# A nanobody against a plasmid stabilization protein

The starting design was a 120-residue nanobody lying across a helical face of its target, a plasmid stabilization system protein from Alphaproteobacteria, with CDR3 reaching an adjoining strand. All structures were computer models, and all binding outcomes were predictions drawn from them rather than measurements.

Target: MRLRFTSRALDDLREIAAYLHDLSPTAAQHVRGDILRCLERLTAFPRMGRQQNLDGVRKSITRKYFYLVYYALDEADREIVVLSIRHPSREREHEDC

Starting nanobody, numbered sequentially along the chain: QVQLVESGGGMVQPGGSLRLSCAASGFIFYDDFMSWVRRAPGKGPEWVSDIIVDGSDKYYADSVKGRFTISRDNAKNTLYLQMNSLKPEDTALYYCIKFDIVGPTLEKSWGQGTQVTVSS

Backbone model:
């Protein structure tokens, strides 16, 4: 399956990269690799993510740093659409609100 | 421009070994993620192994665990796949792959592949 990103998901990636690069360029590289591997696995196993409350939305978790990848399957175009990418601690902050 | 050149394939008997190489150029090899994929005759692509960053994280398909070892040499811009205890079902064209985000899409770059044939 092909994989593409929404504008929100691309912004999420840029924000993660910028934040981590300022703290540790090495950590930024490892997190990027962890996310990319998760995305590659999704192209091979599109349904591996857990279905969410929103119709058609699935969640996958990266193996090492536990980033949350929210995506949908576009069956008509045979695409995986990445909707957002979140850090686990930001997910907790969002839930607290 | 990204260039990936696979080599090291050949014919071996079952139980034999080969080491595949992927020479990389046209980008900073200090890369987050590279992969080996194989394509057997008449079949679609099959993921074999991943390596992340400085080689600290490595992953393998169940069919090759314990037999194949992925590695990289950043000084030589080269990715390796050491294949031991080869079986006839390992016969395939082997590609190294680089993944990249290009605009709104996840794109793959790969070379011409190197043929591995395991037969008596």

In CDR3, P104 and L106 formed backbone hydrogen bonds with the target's F5 and L3, while I101 rested against target F5 and L36. CDR1 laid F33 across the helix, and CDR2 paired D50 and D57 with the target's R37 and K64. Each mutant was made from and compared with the baseline, the best design up to that point.

## The contacts around target R32 and L36

With D32→K, the binder was predicted to grip the target about as well as before. In CDR1, D32 had touched target Q29 and formed a salt bridge with target R32. The lysine found no lasting partner, and binder D100 also lost its bridge to R32, suggesting that these ion pairs contributed little. The baseline stayed unchanged.

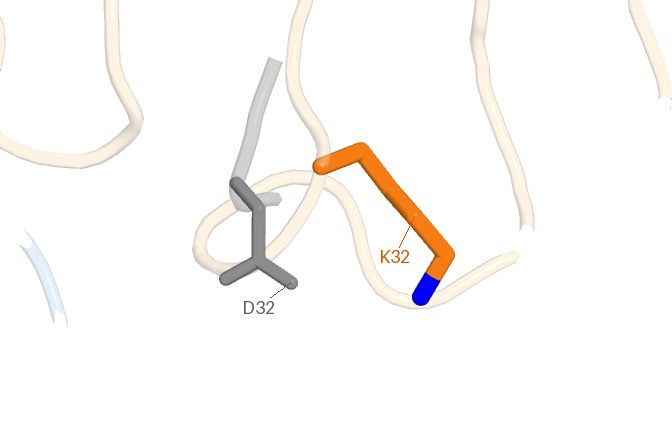
D32→K, with the old binder laid onto the new pose, the old side chain gray and the new one orange; target residues, blue in close-ups, were too distant to draw here. Only one of the repeated predictions is pictured each time, with dashes for its possible hydrogen bonds; only those that persist from model to model count as bonds in the text.

The mutation I101→L altered CDR3, and predicted affinity fell. Isoleucine had packed against the target's nonpolar F5 and L36, but the mutant could not be placed reliably. Since leucine is similarly hydrophobic and differs in branching, shape may have mattered here.

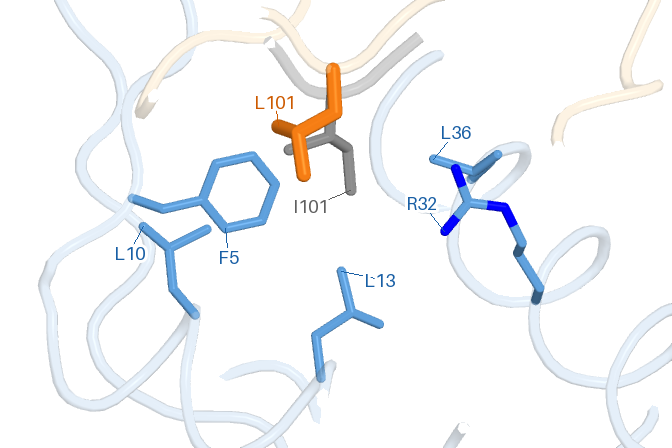
I101→L with target F5, L10, L13, R32 and L36.

F33→R: a worse binder, by prediction. The CDR1 ring had covered target L36, R37 and E40, and no dependable model emerged with arginine. Although arginine could in principle pair with E40, it removed a flat nonpolar surface and probably brought positive charge close to R37.

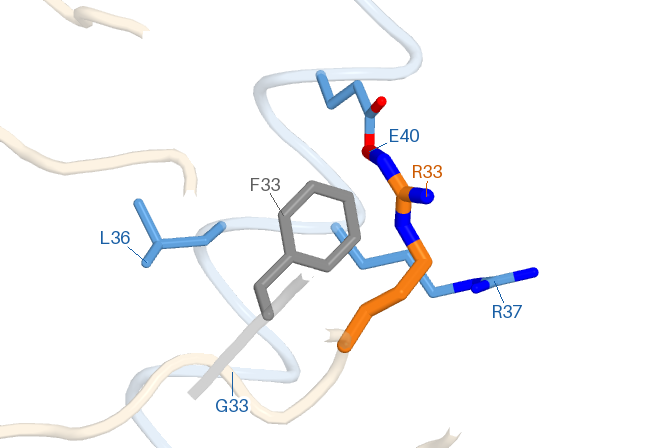
F33→R with target G33, L36, R37 and E40.

## CDR2 and CDR3 along the helical face

For the D57→F mutant, computed affinity dropped below the baseline. The CDR2 aspartate had formed a salt bridge with target K64, which a neutral ring cannot do. The mutant's binding mode was uncertain, so loss of that charge remained only a plausible cause.

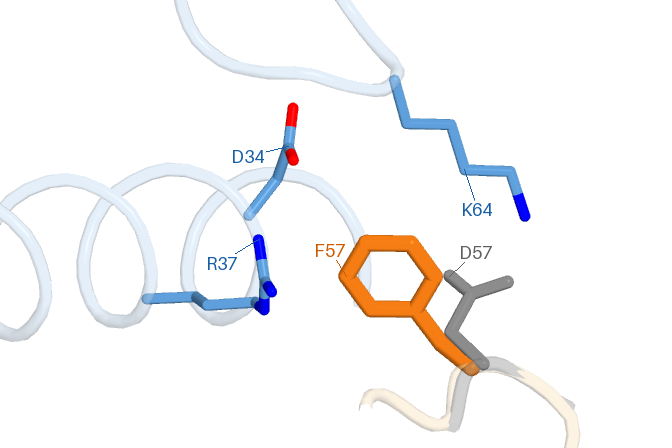
D57→F laid onto the earlier design's pose, with target D34, R37 and K64.

As modeled, V53→Q + F99→V was a gain for binding, and it became the baseline. In CDR2, V53 had lain against target Q29 and H30, whereas glutamine kept only Q29. In CDR3, F99 had pressed on target E40, and the smaller valine merely grazed E40 and L36. Binder K108 gained a hydrogen bond to target T43, while binder D32 lost its bridge to R32 and binder F33 left E40. Less bulk beside E40 may have let the nanobody settle differently, but neither mutation was tested alone.

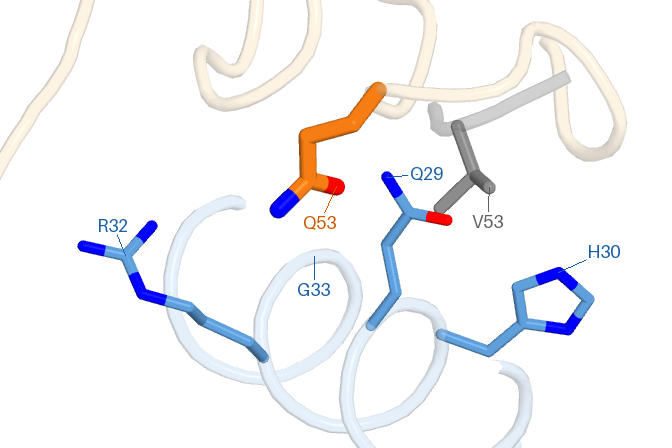
V53→Q with target Q29, H30, R32 and G33.

With I52→D, the binder was predicted to grip far better, and the mutation was carried forward. In the preceding baseline this CDR2 isoleucine had leaned on target H30; the aspartate only brushed target R37 and K64. Larger changes appeared nearby. Binder D57 gained a salt bridge and a backbone hydrogen bond to R37, and binder S35 gained a hydrogen bond to target E40, while binder Q53 and D54 gave up packing on Q29 and a hydrogen bond to H30, respectively. An acid probably suited this basic neighborhood and helped the surrounding residues engage.

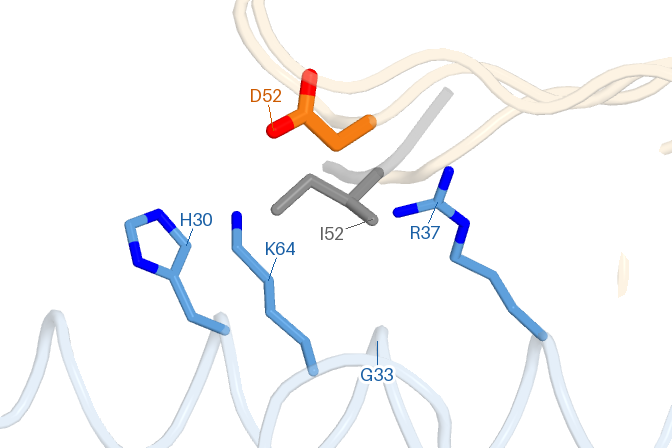
I52→D with target H30, G33, R37 and K64.

The pair I51→D + K108→D modified CDR2 and CDR3, and predicted affinity fell steeply. Binder I51 had scarcely reached target R37, whereas K108 had donated a hydrogen bond to target T43. No reliable complex was obtained. Position 51 usually faces the nanobody core, where charge is poorly tolerated, and aspartate could not replace lysine as a donor, so either mutation might have been responsible.

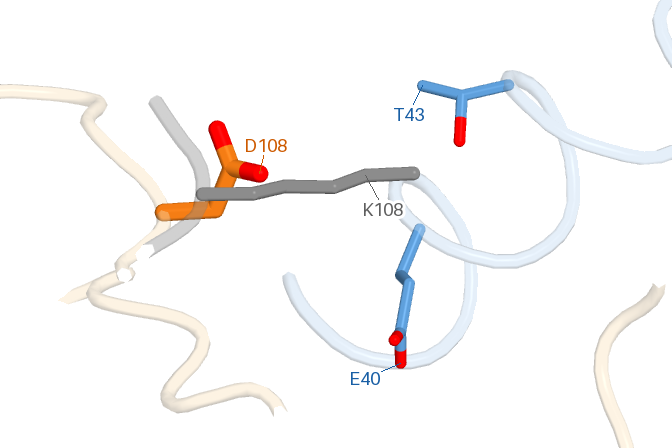
K108→D laid onto the earlier design's pose, with target E40 and T43.

Q53→D: a better predicted binder, and the new baseline. The CDR2 glutamine had by now made only glancing contact with target Q29 and H30, whereas aspartate formed hydrogen bonds to both. Its short side chain apparently held acceptor oxygens at a suitable distance from these polar helix residues.

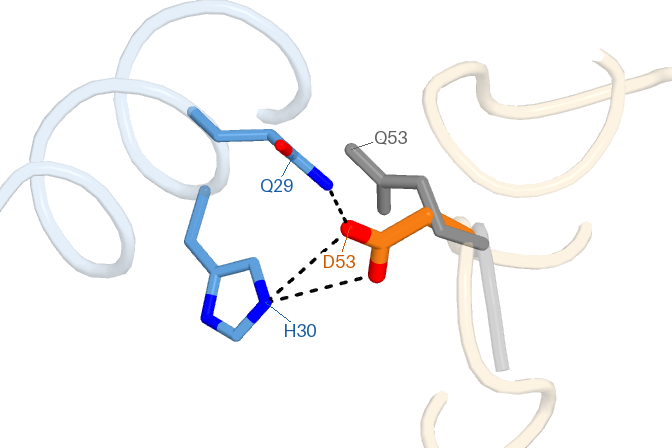
Q53→D with target Q29 and H30.

For the Y59→E + K108→R mutant, expected affinity stayed about level, and the pair was not kept. In CDR2, Y59 had packed against target R37 and R63; glutamate stayed against R63 and formed salt bridges with it and target R41. In CDR3, arginine preserved the hydrogen bond to target T43, though not the lysine's packing. Binder D57 also gained a bridge to R63. The added ion pairs may simply have offset lost packing and the cost of stripping water from charges.

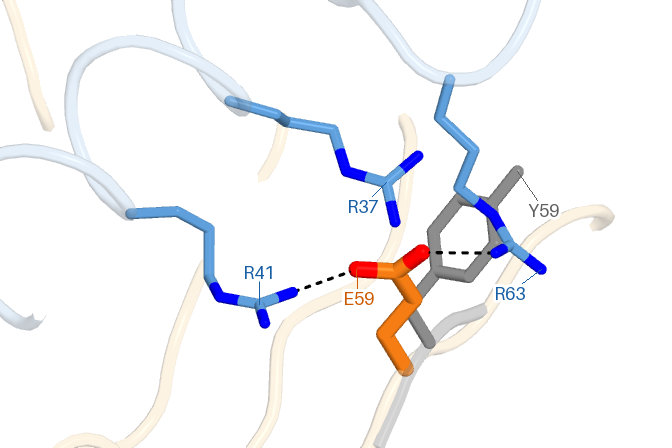
Y59→E with target R37, R41 and R63.

Judged from the model, D53→Y was a loss for binding. Tyrosine rested on target H30 but lacked the aspartate's hydrogen bonds to Q29 and H30, and binder D57 switched its salt bridge from target R37 to K64. Aromatic bulk seemed a poor substitute for well-placed polar bonds.

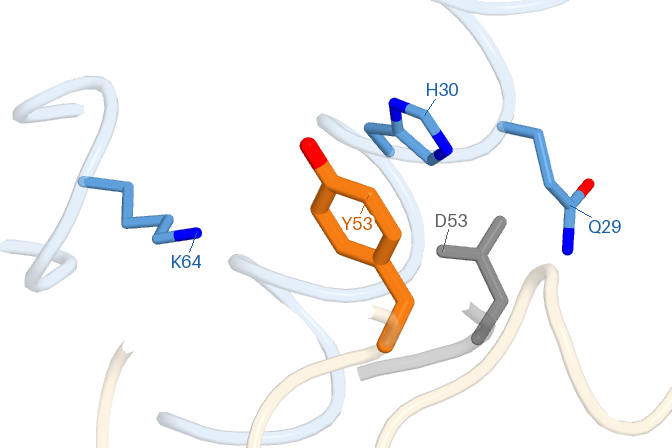
D53→Y with target Q29, H30 and K64.

With D53→S + D57→S, the binder's predicted grip weakened. S53 hardly reached target Q29 and H30, while S57 made a hydrogen bond to target K64 in place of the aspartate's bonds to R37. Binder D50 also lost a salt bridge with target R41, and contacts gained by CDR1 did not compensate. Polarity without charge appeared insufficient in CDR2, although the effects of the two mutations could not be separated.

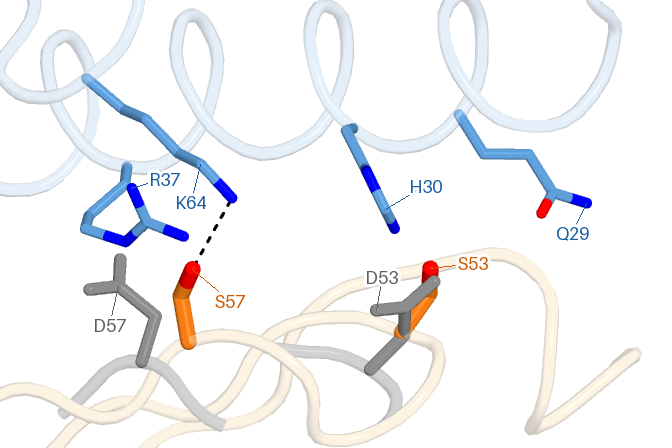
D53→S + D57→S with target Q29, H30, R37 and K64.

## Target E40 and its neighbors

The mutation S35→G trimmed the end of CDR1, and computed affinity fell sharply. Serine had formed a hydrogen bond with target E40, whereas glycine held no stable contact. The nanobody shifted, binder D57 lost its bonds to target R37, and binder L106 came off target F5. The small hydroxyl may have helped align the whole interface, though glycine's flexibility could also have contributed.

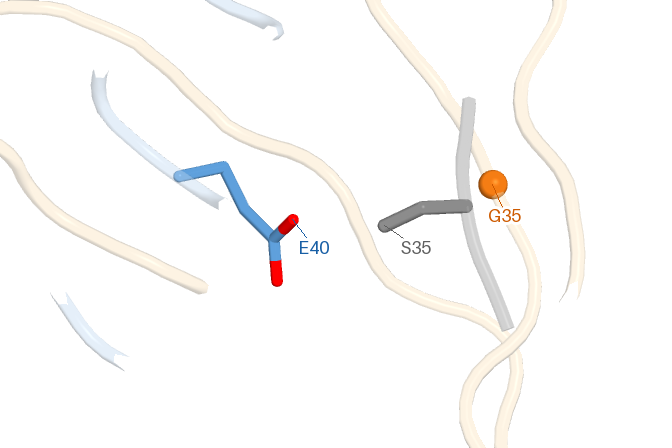
S35→G with target E40.

V99→K: a far worse binder in the prediction. The baseline's CDR3 valine packed against target E40, so lysine might have offered a complementary charge, yet no convincing pose resulted. Together with the earlier replacement of phenylalanine, this suggested a space best suited to a compact side chain.

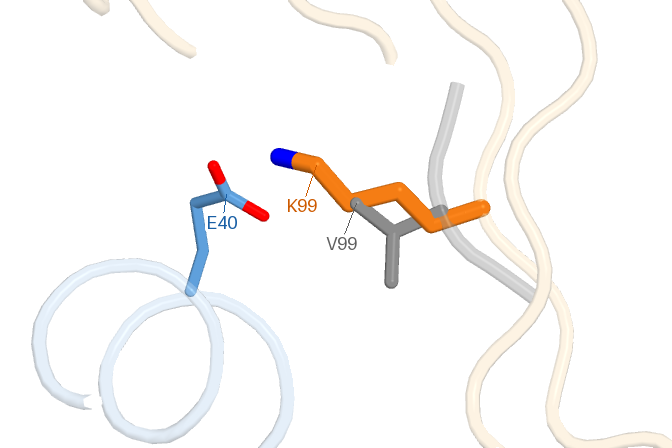
V99→K with target E40.

For the D50→W mutant, predicted affinity lay far below the baseline. This CDR2 aspartate had bridged target R37 and R41 despite sitting near the like charge of target E40. Tryptophan retained only packing against R37, and binder D57 and Y59 lost their hold on that arginine as well, with D57 turning to target K64. D50 therefore seemed to organize the network around R37.

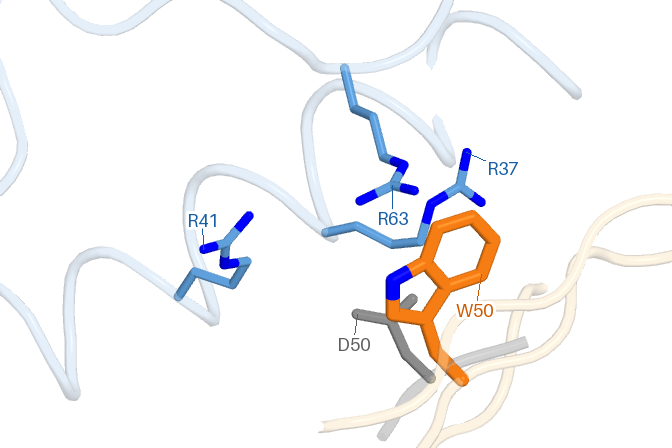
D50→W with target R37, R41 and R63.

As computed, I101→H was a large loss for binding. The CDR3 isoleucine had still sat against target F5 and L36, and the histidine mutant had no trustworthy placement. A polar ring probably matched this patch in neither shape nor chemistry, consistent with the narrow preference suggested by leucine.

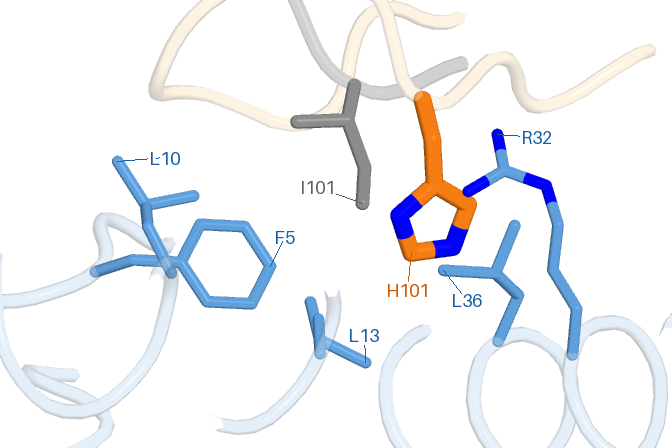
I101→H laid onto the earlier design's pose, with target F5, L10, L13, R32 and L36.

With S35→K, the binder was expected to grip far worse. Lysine replaced the serine's hydrogen bond with a salt bridge and packing against target E40. Contacts with target R32 and H30 returned, but binder W47 left target R41 and binder D57 lost its backbone hydrogen bond to target R37. As with glycine, departing from serine disturbed contacts elsewhere, suggesting that fit mattered more here than charge pairing.

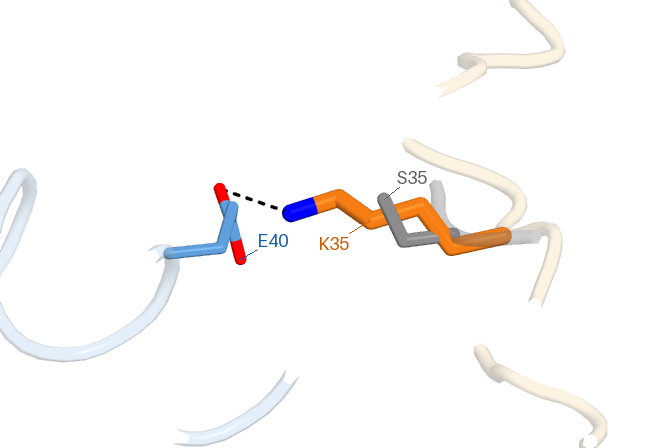
S35→K with target E40.

## The interface as a whole

The best design carried I52→D + V53→D + F99→V relative to the start. It was predicted to bind far better, with a confidently modeled interface.

Final nanobody: QVQLVESGGGMVQPGGSLRLSCAASGFIFYDDFMSWVRRAPGKGPEWVSDIDDDGSDKYYADSVKGRFTISRDNAKNTLYLQMNSLKPEDTALYYCIKVDIVGPTLEKSWGQGTQVTVSS

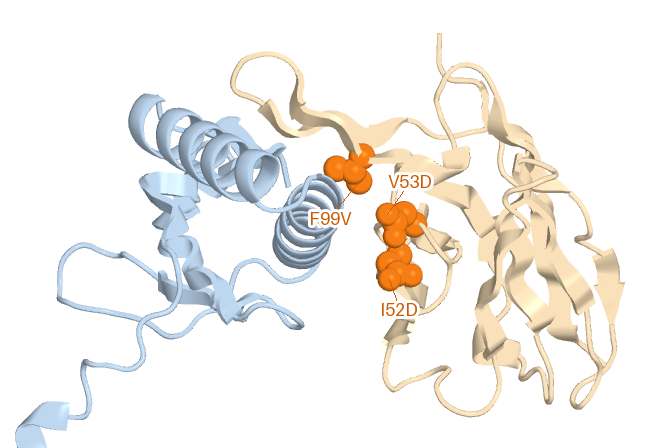
The whole final complex, with the target pale blue, the binder pale orange and the side chains that differed from the start as orange spheres.

The predictions favored an acidic CDR2, with D50 and D57 holding target R37, D50 also bridging R41, D52 pairing with K64 in the final model, and D53 bonding to Q29 and H30. On the binder's nonpolar side, they favored aromatic F33 and branched I101 around target L36, beside the backbone bonds of P104 and L106 to the target strand. Opposite target E40, they favored small binder residues, a hydroxyl at 35 and a compact valine at 99. Binder position 32 tolerated charge reversal, and positions 59 and 108 tolerated a joint change that kept a donor for target T43. The models disfavored replacing the CDR2 acids with aromatic rings or a pair of serines, altering F33 or I101, removing the side chain at 35, and installing lysine merely because E40 lay nearby.